Redesigning an antibody against the chaperone NapD

The target is NapD, a chaperone from Rhizobium, and the binder is an antibody Fv made of a heavy and a light variable domain.

Target sequence: MVDAPAVWHISSAVVVAHPARAVEVAATIARFPDVEVHAVSGSKIVIVIEGERLGALGDRLIEISALAGVVSANMVFEQTMPQENTP

Starting design: VH: EVQLVESGGDLVKPGGSLKLSCAASGFTFSEYDMSWVRQTPDKRLEWVATISYNGLQQYYPDTVKGRFTISRDNAKNTLYLQMSSLKSEDTAMYYCTRLHTEDGVPTDDFDYWGQGTSVTVSS VL: NIMMTQSPSSLAVSAGEKVTMNCKSSQSLVQKITGKNFLAWYQQKPGQSPKLLIYWASTRYSGVPDRFTGSGSGTDFTLTISSVQTEDLAVYYCHQSLRFDQLTFGGGTKLEIK

All structures and changes in binding described here come from computation, not measurement. Binder residues carry H: or L: for the heavy or light chain, target residues have no prefix, and numbering runs sequentially along each chain.

The starting design gathers around R31, on a target helix. H:D108 forms a salt bridge with it, L:F38, L:R99 and L:F100 lie against it, and the backbones of CDR-H3 and CDR-L3 supply hydrogen bonds. CDR-L1 covers A26, A27 and V37, while CDR-H2 reaches R60 and E63 on another helix. Each mutant is built from and compared with the incumbent, the best design so far.

1. L:L98I with L:R99S reduces predicted binding. In CDR-L3, L:L98 only grazes R31, but L:R99 rests against it, hydrogen-bonds to the backbone of A30, F32 and V35, and pairs with E36. Serine is too short to span all this, making it the likelier culprit, though the mutant yields no reliable structure to check.

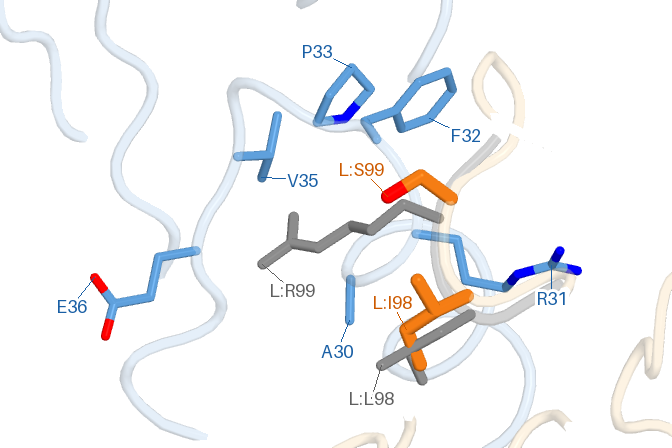
L:R99S and L:L98I near A30, R31, F32 and E36, with old side chains gray, new ones orange and target residues blue. The close-ups each come from a single predicted structure, whose polar contacts are dashed; the discussion ignores those that don't recur across predictions.

2. H:Y53L with L:F100G comes out behind in the prediction. H:Y53 only brushes A66, whereas L:F100 lies against R31 and F32 and shares a backbone hydrogen bond with R31. The mutant cannot be placed with confidence, but glycine removes the ring and may loosen the loop.

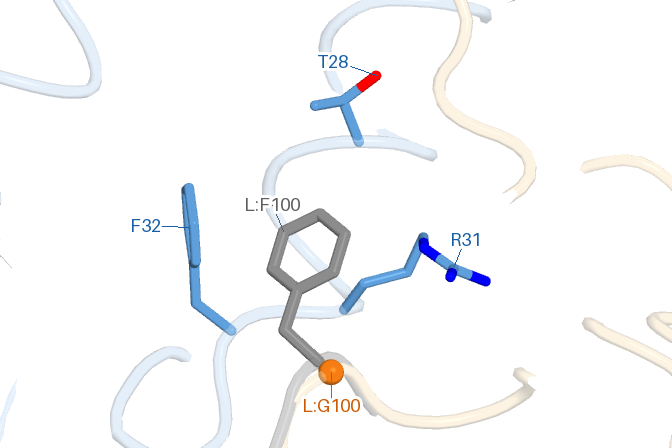
L:F100G beside T28, R31 and F32.

3. H:V105L is predicted to boost binding and becomes the incumbent. Valine at this CDR-H3 position touches only E24, while leucine also reaches R21, V25, L67 and A68, apparently filling a partly hydrophobic patch. The H:D103 backbone gains a hydrogen bond to R21, although its acidic side chain now sits near E24. Hydrogen bonds from H:Q57 to E63 and from L:R99 to V35 are lost.

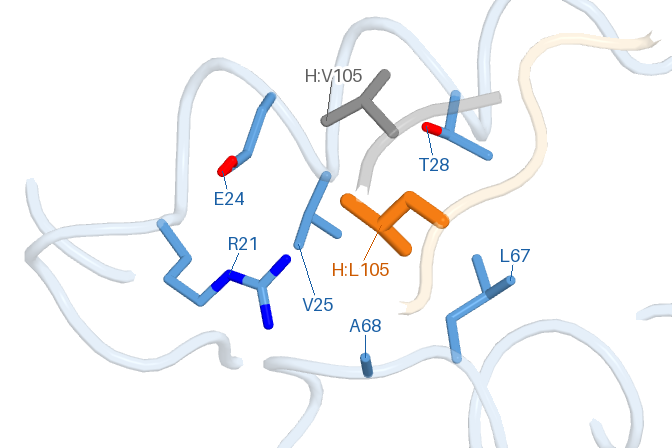
H:V105L among R21, E24, V25, L67 and A68.

4. With H:Y59I, predicted binding is greatly reduced. This CDR-H2 tyrosine leans on P33 and hydrogen-bonds to R60, linking a target loop and helix. Isoleucine has neither ring nor hydroxyl, which probably explains the loss, although its pose is uncertain.

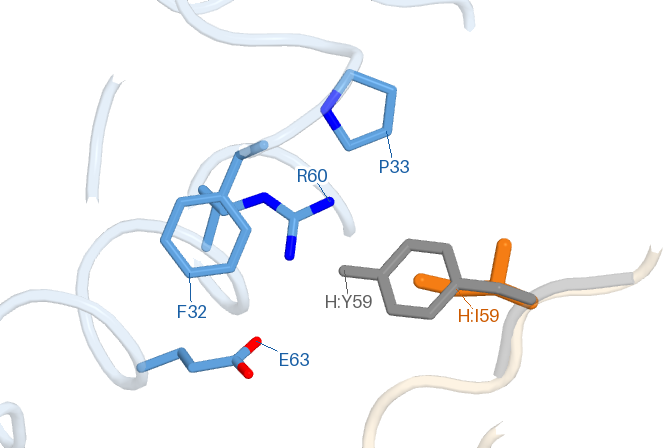
H:Y59I laid onto the earlier design's pose, with F32, P33, R60 and E63.

5. H:L105I with L:R99G comes out far behind in the prediction. Isoleucine branches closer to the backbone and may fit leucine's patch poorly, while glycine removes the side chain that meets A30, R31 and F32. No dependable pose emerges, and either mutation could be responsible.

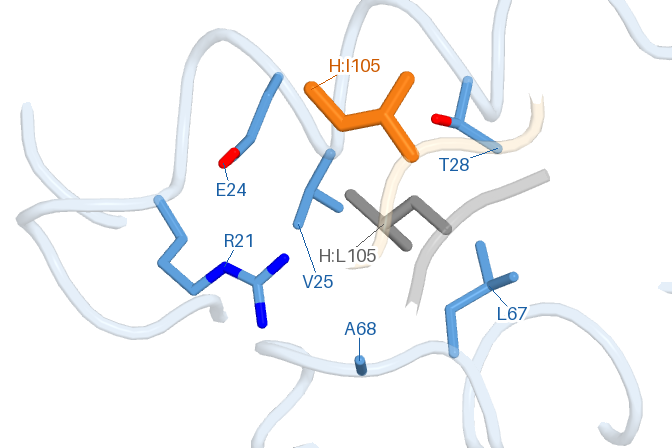
H:L105I laid onto the earlier design's pose, with E24, V25, L67 and A68.

6. L:D101I is predicted to diminish binding. Aspartate and isoleucine both touch P33 from CDR-L3, so the added hydrophobic surface finds no new partner. Meanwhile H:P106 loses its backbone hydrogen bond to R31, suggesting a disturbance of the neighbouring loop.

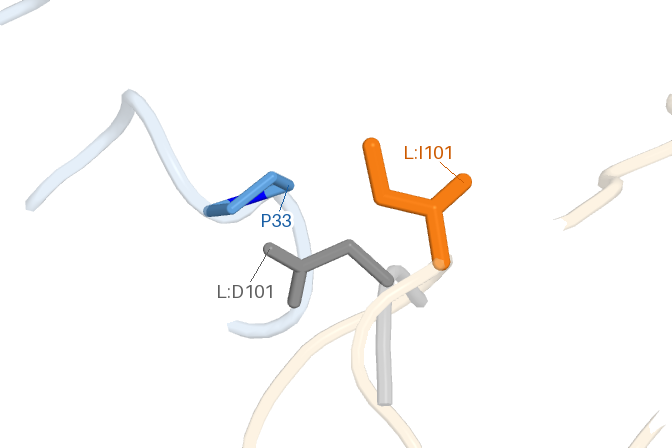
L:D101I next to P33.

7. H:D108G with L:F38Y greatly improves predicted binding, and both mutations carry forward. Glycine gives up the CDR-H3 salt bridge and scarcely reaches R31, while tyrosine in CDR-L1 lies against that arginine as phenylalanine did. The new contacts appear in CDR-H2: H:S52 hydrogen-bonds to E63, H:L56 meets D59, and H:Q57 settles against R60. The Fv may be seating itself better overall, but neither mutation can take sole credit.

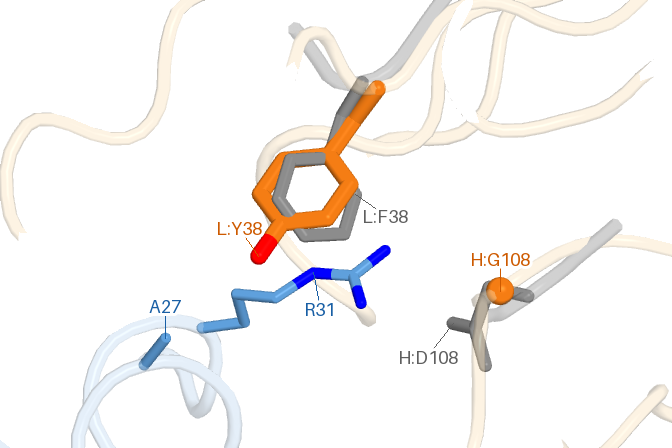
L:F38Y and H:D108G with A27 and R31.

8. L:I33N falls far behind the new incumbent in the prediction. The CDR-L1 isoleucine covers a nonpolar patch formed by A26, A27 and V37, whereas asparagine touches A30 instead. Hydrogen bonds from H:Q57 to R60 and from L:S97 to R31 also go, as does the contact of H:L105 with V25. A polar amide seems a poor substitute for this hydrophobic anchor.

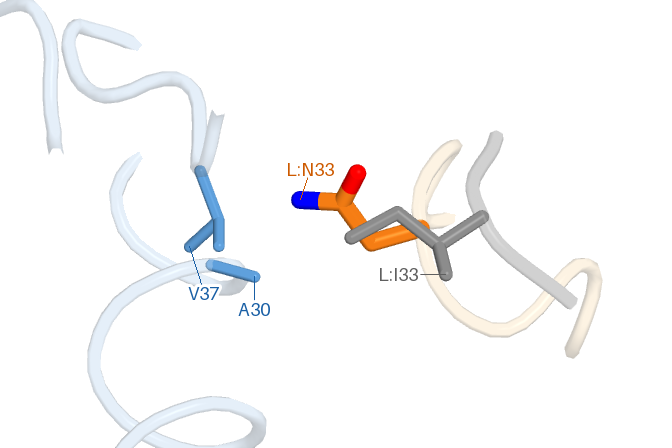
L:I33N near A30 and V37, with the old binder laid onto the new pose.

9. L:S97A with L:F100K reduces predicted binding. Alanine keeps the backbone hydrogen bond to R31 but loses the one from serine's hydroxyl. Lysine preserves the contacts with R31 and F32 and adds a salt bridge to E63, yet leaves T28. H:S52 lets go of E63, and the H:P106 and H:T107 backbones let go of R31, losses that the new charge pair apparently cannot repay.

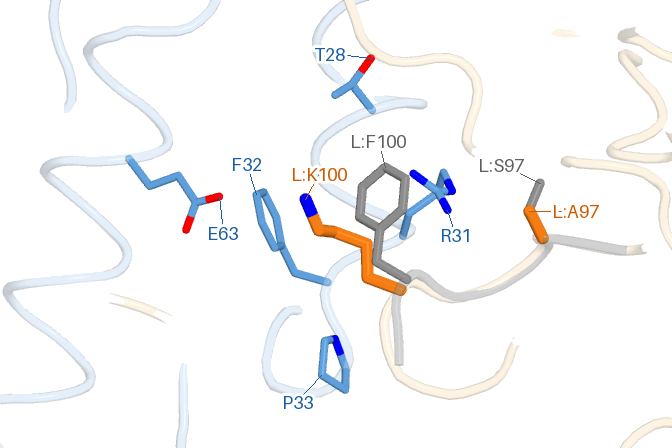
L:F100K and L:S97A with T28, R31, F32 and E63.

10. H:G104A with L:Y38F is predicted to diminish binding sharply. Local contacts explain little: the CDR-H3 residue still grazes A68, and the ring still meets R31. Elsewhere H:L105 gains R21, but H:S52 loses E63, H:L56 loses D59, and the L:S97 side chain loses R31. This partial undoing of mutant 7 hints that the tyrosine hydroxyl matters, although alanine could also strain a loop that needs glycine.

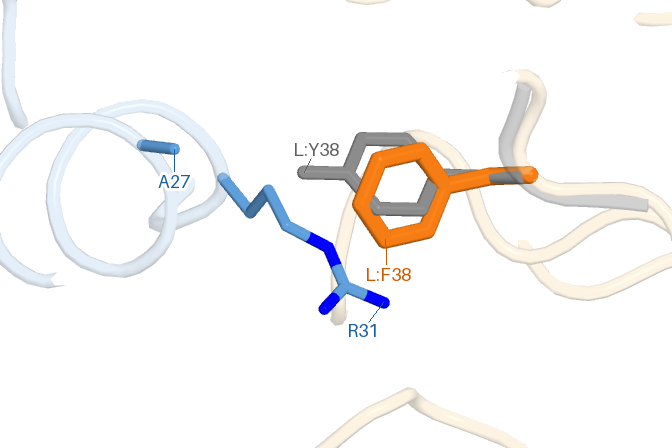
L:Y38F beside A27 and R31.

11. L:L98T leaves predicted binding essentially unchanged, so the incumbent stays. Leucine and threonine both make only glancing contact with R31, which may be why the swap is tolerated. L:I33 slips off V37 and L:R99 off R31 at no evident cost.

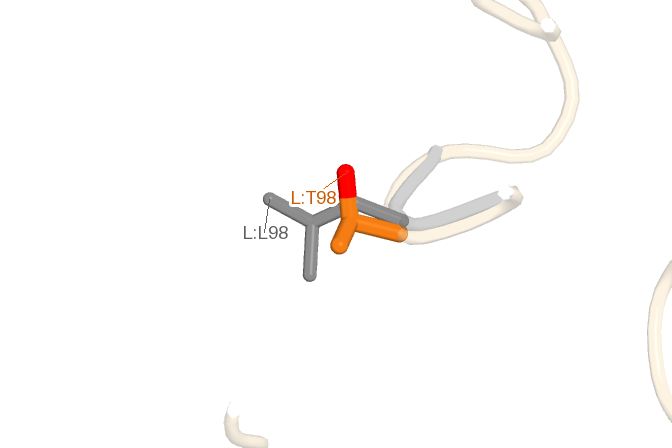
L:L98T, with no target residue close enough to be drawn.

12. H:P106F comes out behind in the prediction. The backbone hydrogen bond to R31 survives, but phenylalanine does not reproduce proline's contact with T28. Proline's compact ring probably fits better against the helix and may help hold CDR-H3 in shape.

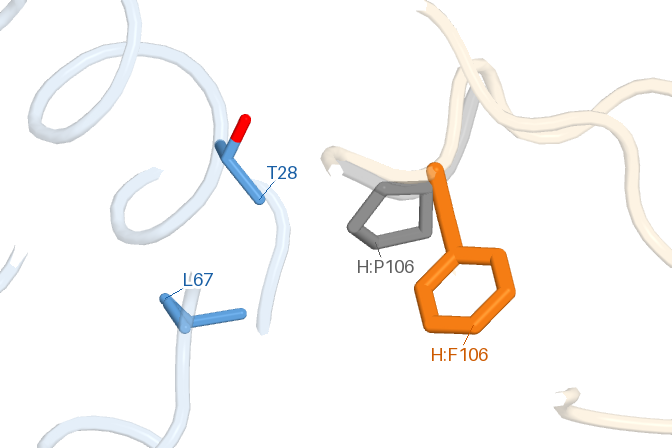
H:P106F with T28 and L67.

13. For H:S52K with L:S97G, predicted binding is much reduced. Lysine replaces serine's hydrogen bond to E63 with a salt bridge, but H:L56 loses D59 and I62, and H:Q57 no longer rests on R60. The long side chain may be pushing CDR-H2 away. Glycine also removes a side-chain hydrogen bond to R31, although the L:L98 backbone gains one, so the cause may be shared.

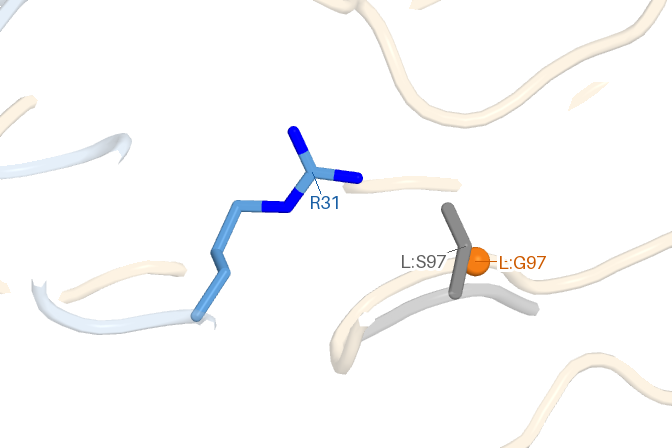
L:S97G next to R31.

14. H:L105F is predicted to diminish binding. Phenylalanine keeps E24, V25 and A68 and adds R21, but loses L67. Elsewhere L:K36 gains a salt bridge to E24, and L:I33 leaves V37. Set beside mutant 3, this suggests that the patch rewards leucine's shape more than sheer size.

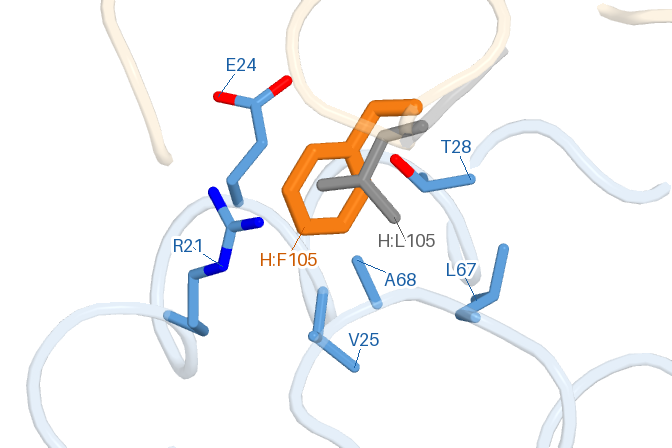
H:L105F among R21, E24, V25, L67 and A68.

15. H:Q57S with L:T34N comes out ahead in the prediction and takes over as incumbent. In CDR-H2, serine keeps the hydrogen bond to R60 and adds side-chain and backbone bonds to E63. In CDR-L1, asparagine stays on A27 and trades V23 for a hydrogen bond to E24. L:K36 also pairs with E24, H:Y53 meets A66, and the L:L98 backbone bonds to R31. These gains seem to outweigh the hydrogen bonds lost from L:Q31 to A27, L:S97 to R31 and L:R99 to A30, though the mutations' shares cannot be separated.

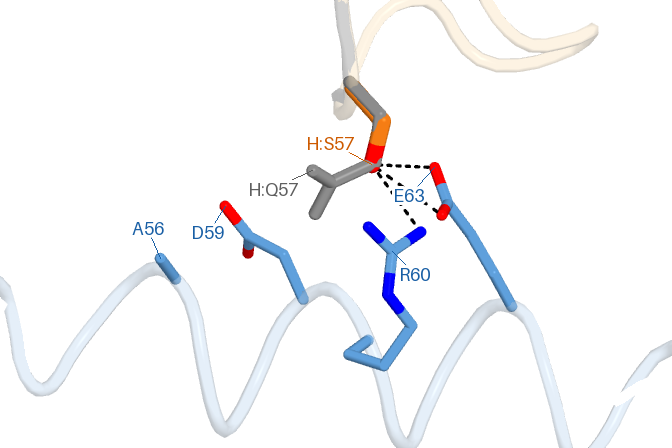
H:Q57S with A56, D59, R60 and E63.

The best design overall is mutant 15, which carries H:Q57S, H:V105L, H:D108G, L:T34N and L:F38Y. Its predicted binding is greatly improved over the start, and its interface is modelled with confidence.

Final design: VH: EVQLVESGGDLVKPGGSLKLSCAASGFTFSEYDMSWVRQTPDKRLEWVATISYNGLSQYYPDTVKGRFTISRDNAKNTLYLQMSSLKSEDTAMYYCTRLHTEDGLPTGDFDYWGQGTSVTVSS VL: NIMMTQSPSSLAVSAGEKVTMNCKSSQSLVQKINGKNYLAWYQQKPGQSPKLLIYWASTRYSGVPDRFTGSGSGTDFTLTISSVQTEDLAVYYCHQSLRFDQLTFGGGTKLEIK

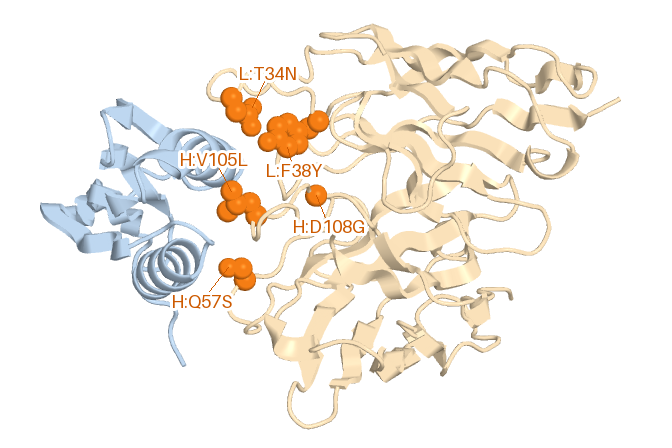
The whole final complex, with the target pale blue, the binder pale orange and side chains that differ from the start as orange spheres.

So what does NapD want from a binder? The predictions favor surrounding R31 with backbone hydrogen bonds from CDR-H3 and CDR-L3 and with the aromatic rings of L:Y38 and L:F100. A salt bridge from H:108 is dispensable, at least alongside L:Y38. Around this centre they favor well-fitted nonpolar side chains: leucine at H:105 toward L67, isoleucine at L:33 over A26 and V37, and proline at H:106 against T28. Tyrosine at H:59 links P33 to R60, and the best design meets the acidic E63 and E24 with small hydrogen-bonding residues, H:S52, H:S57 and L:N34, supported by L:K36.

The predictions argue against phenylalanine at H:105 or H:106, asparagine at L:33, and isoleucine at H:59 or L:101. Less certainly, because these mutations come in pairs, they also discourage trimming L:S97, L:R99 or L:F100, or introducing lysine to reach E63. A new salt bridge appears to be worth little when the surrounding contacts are lost.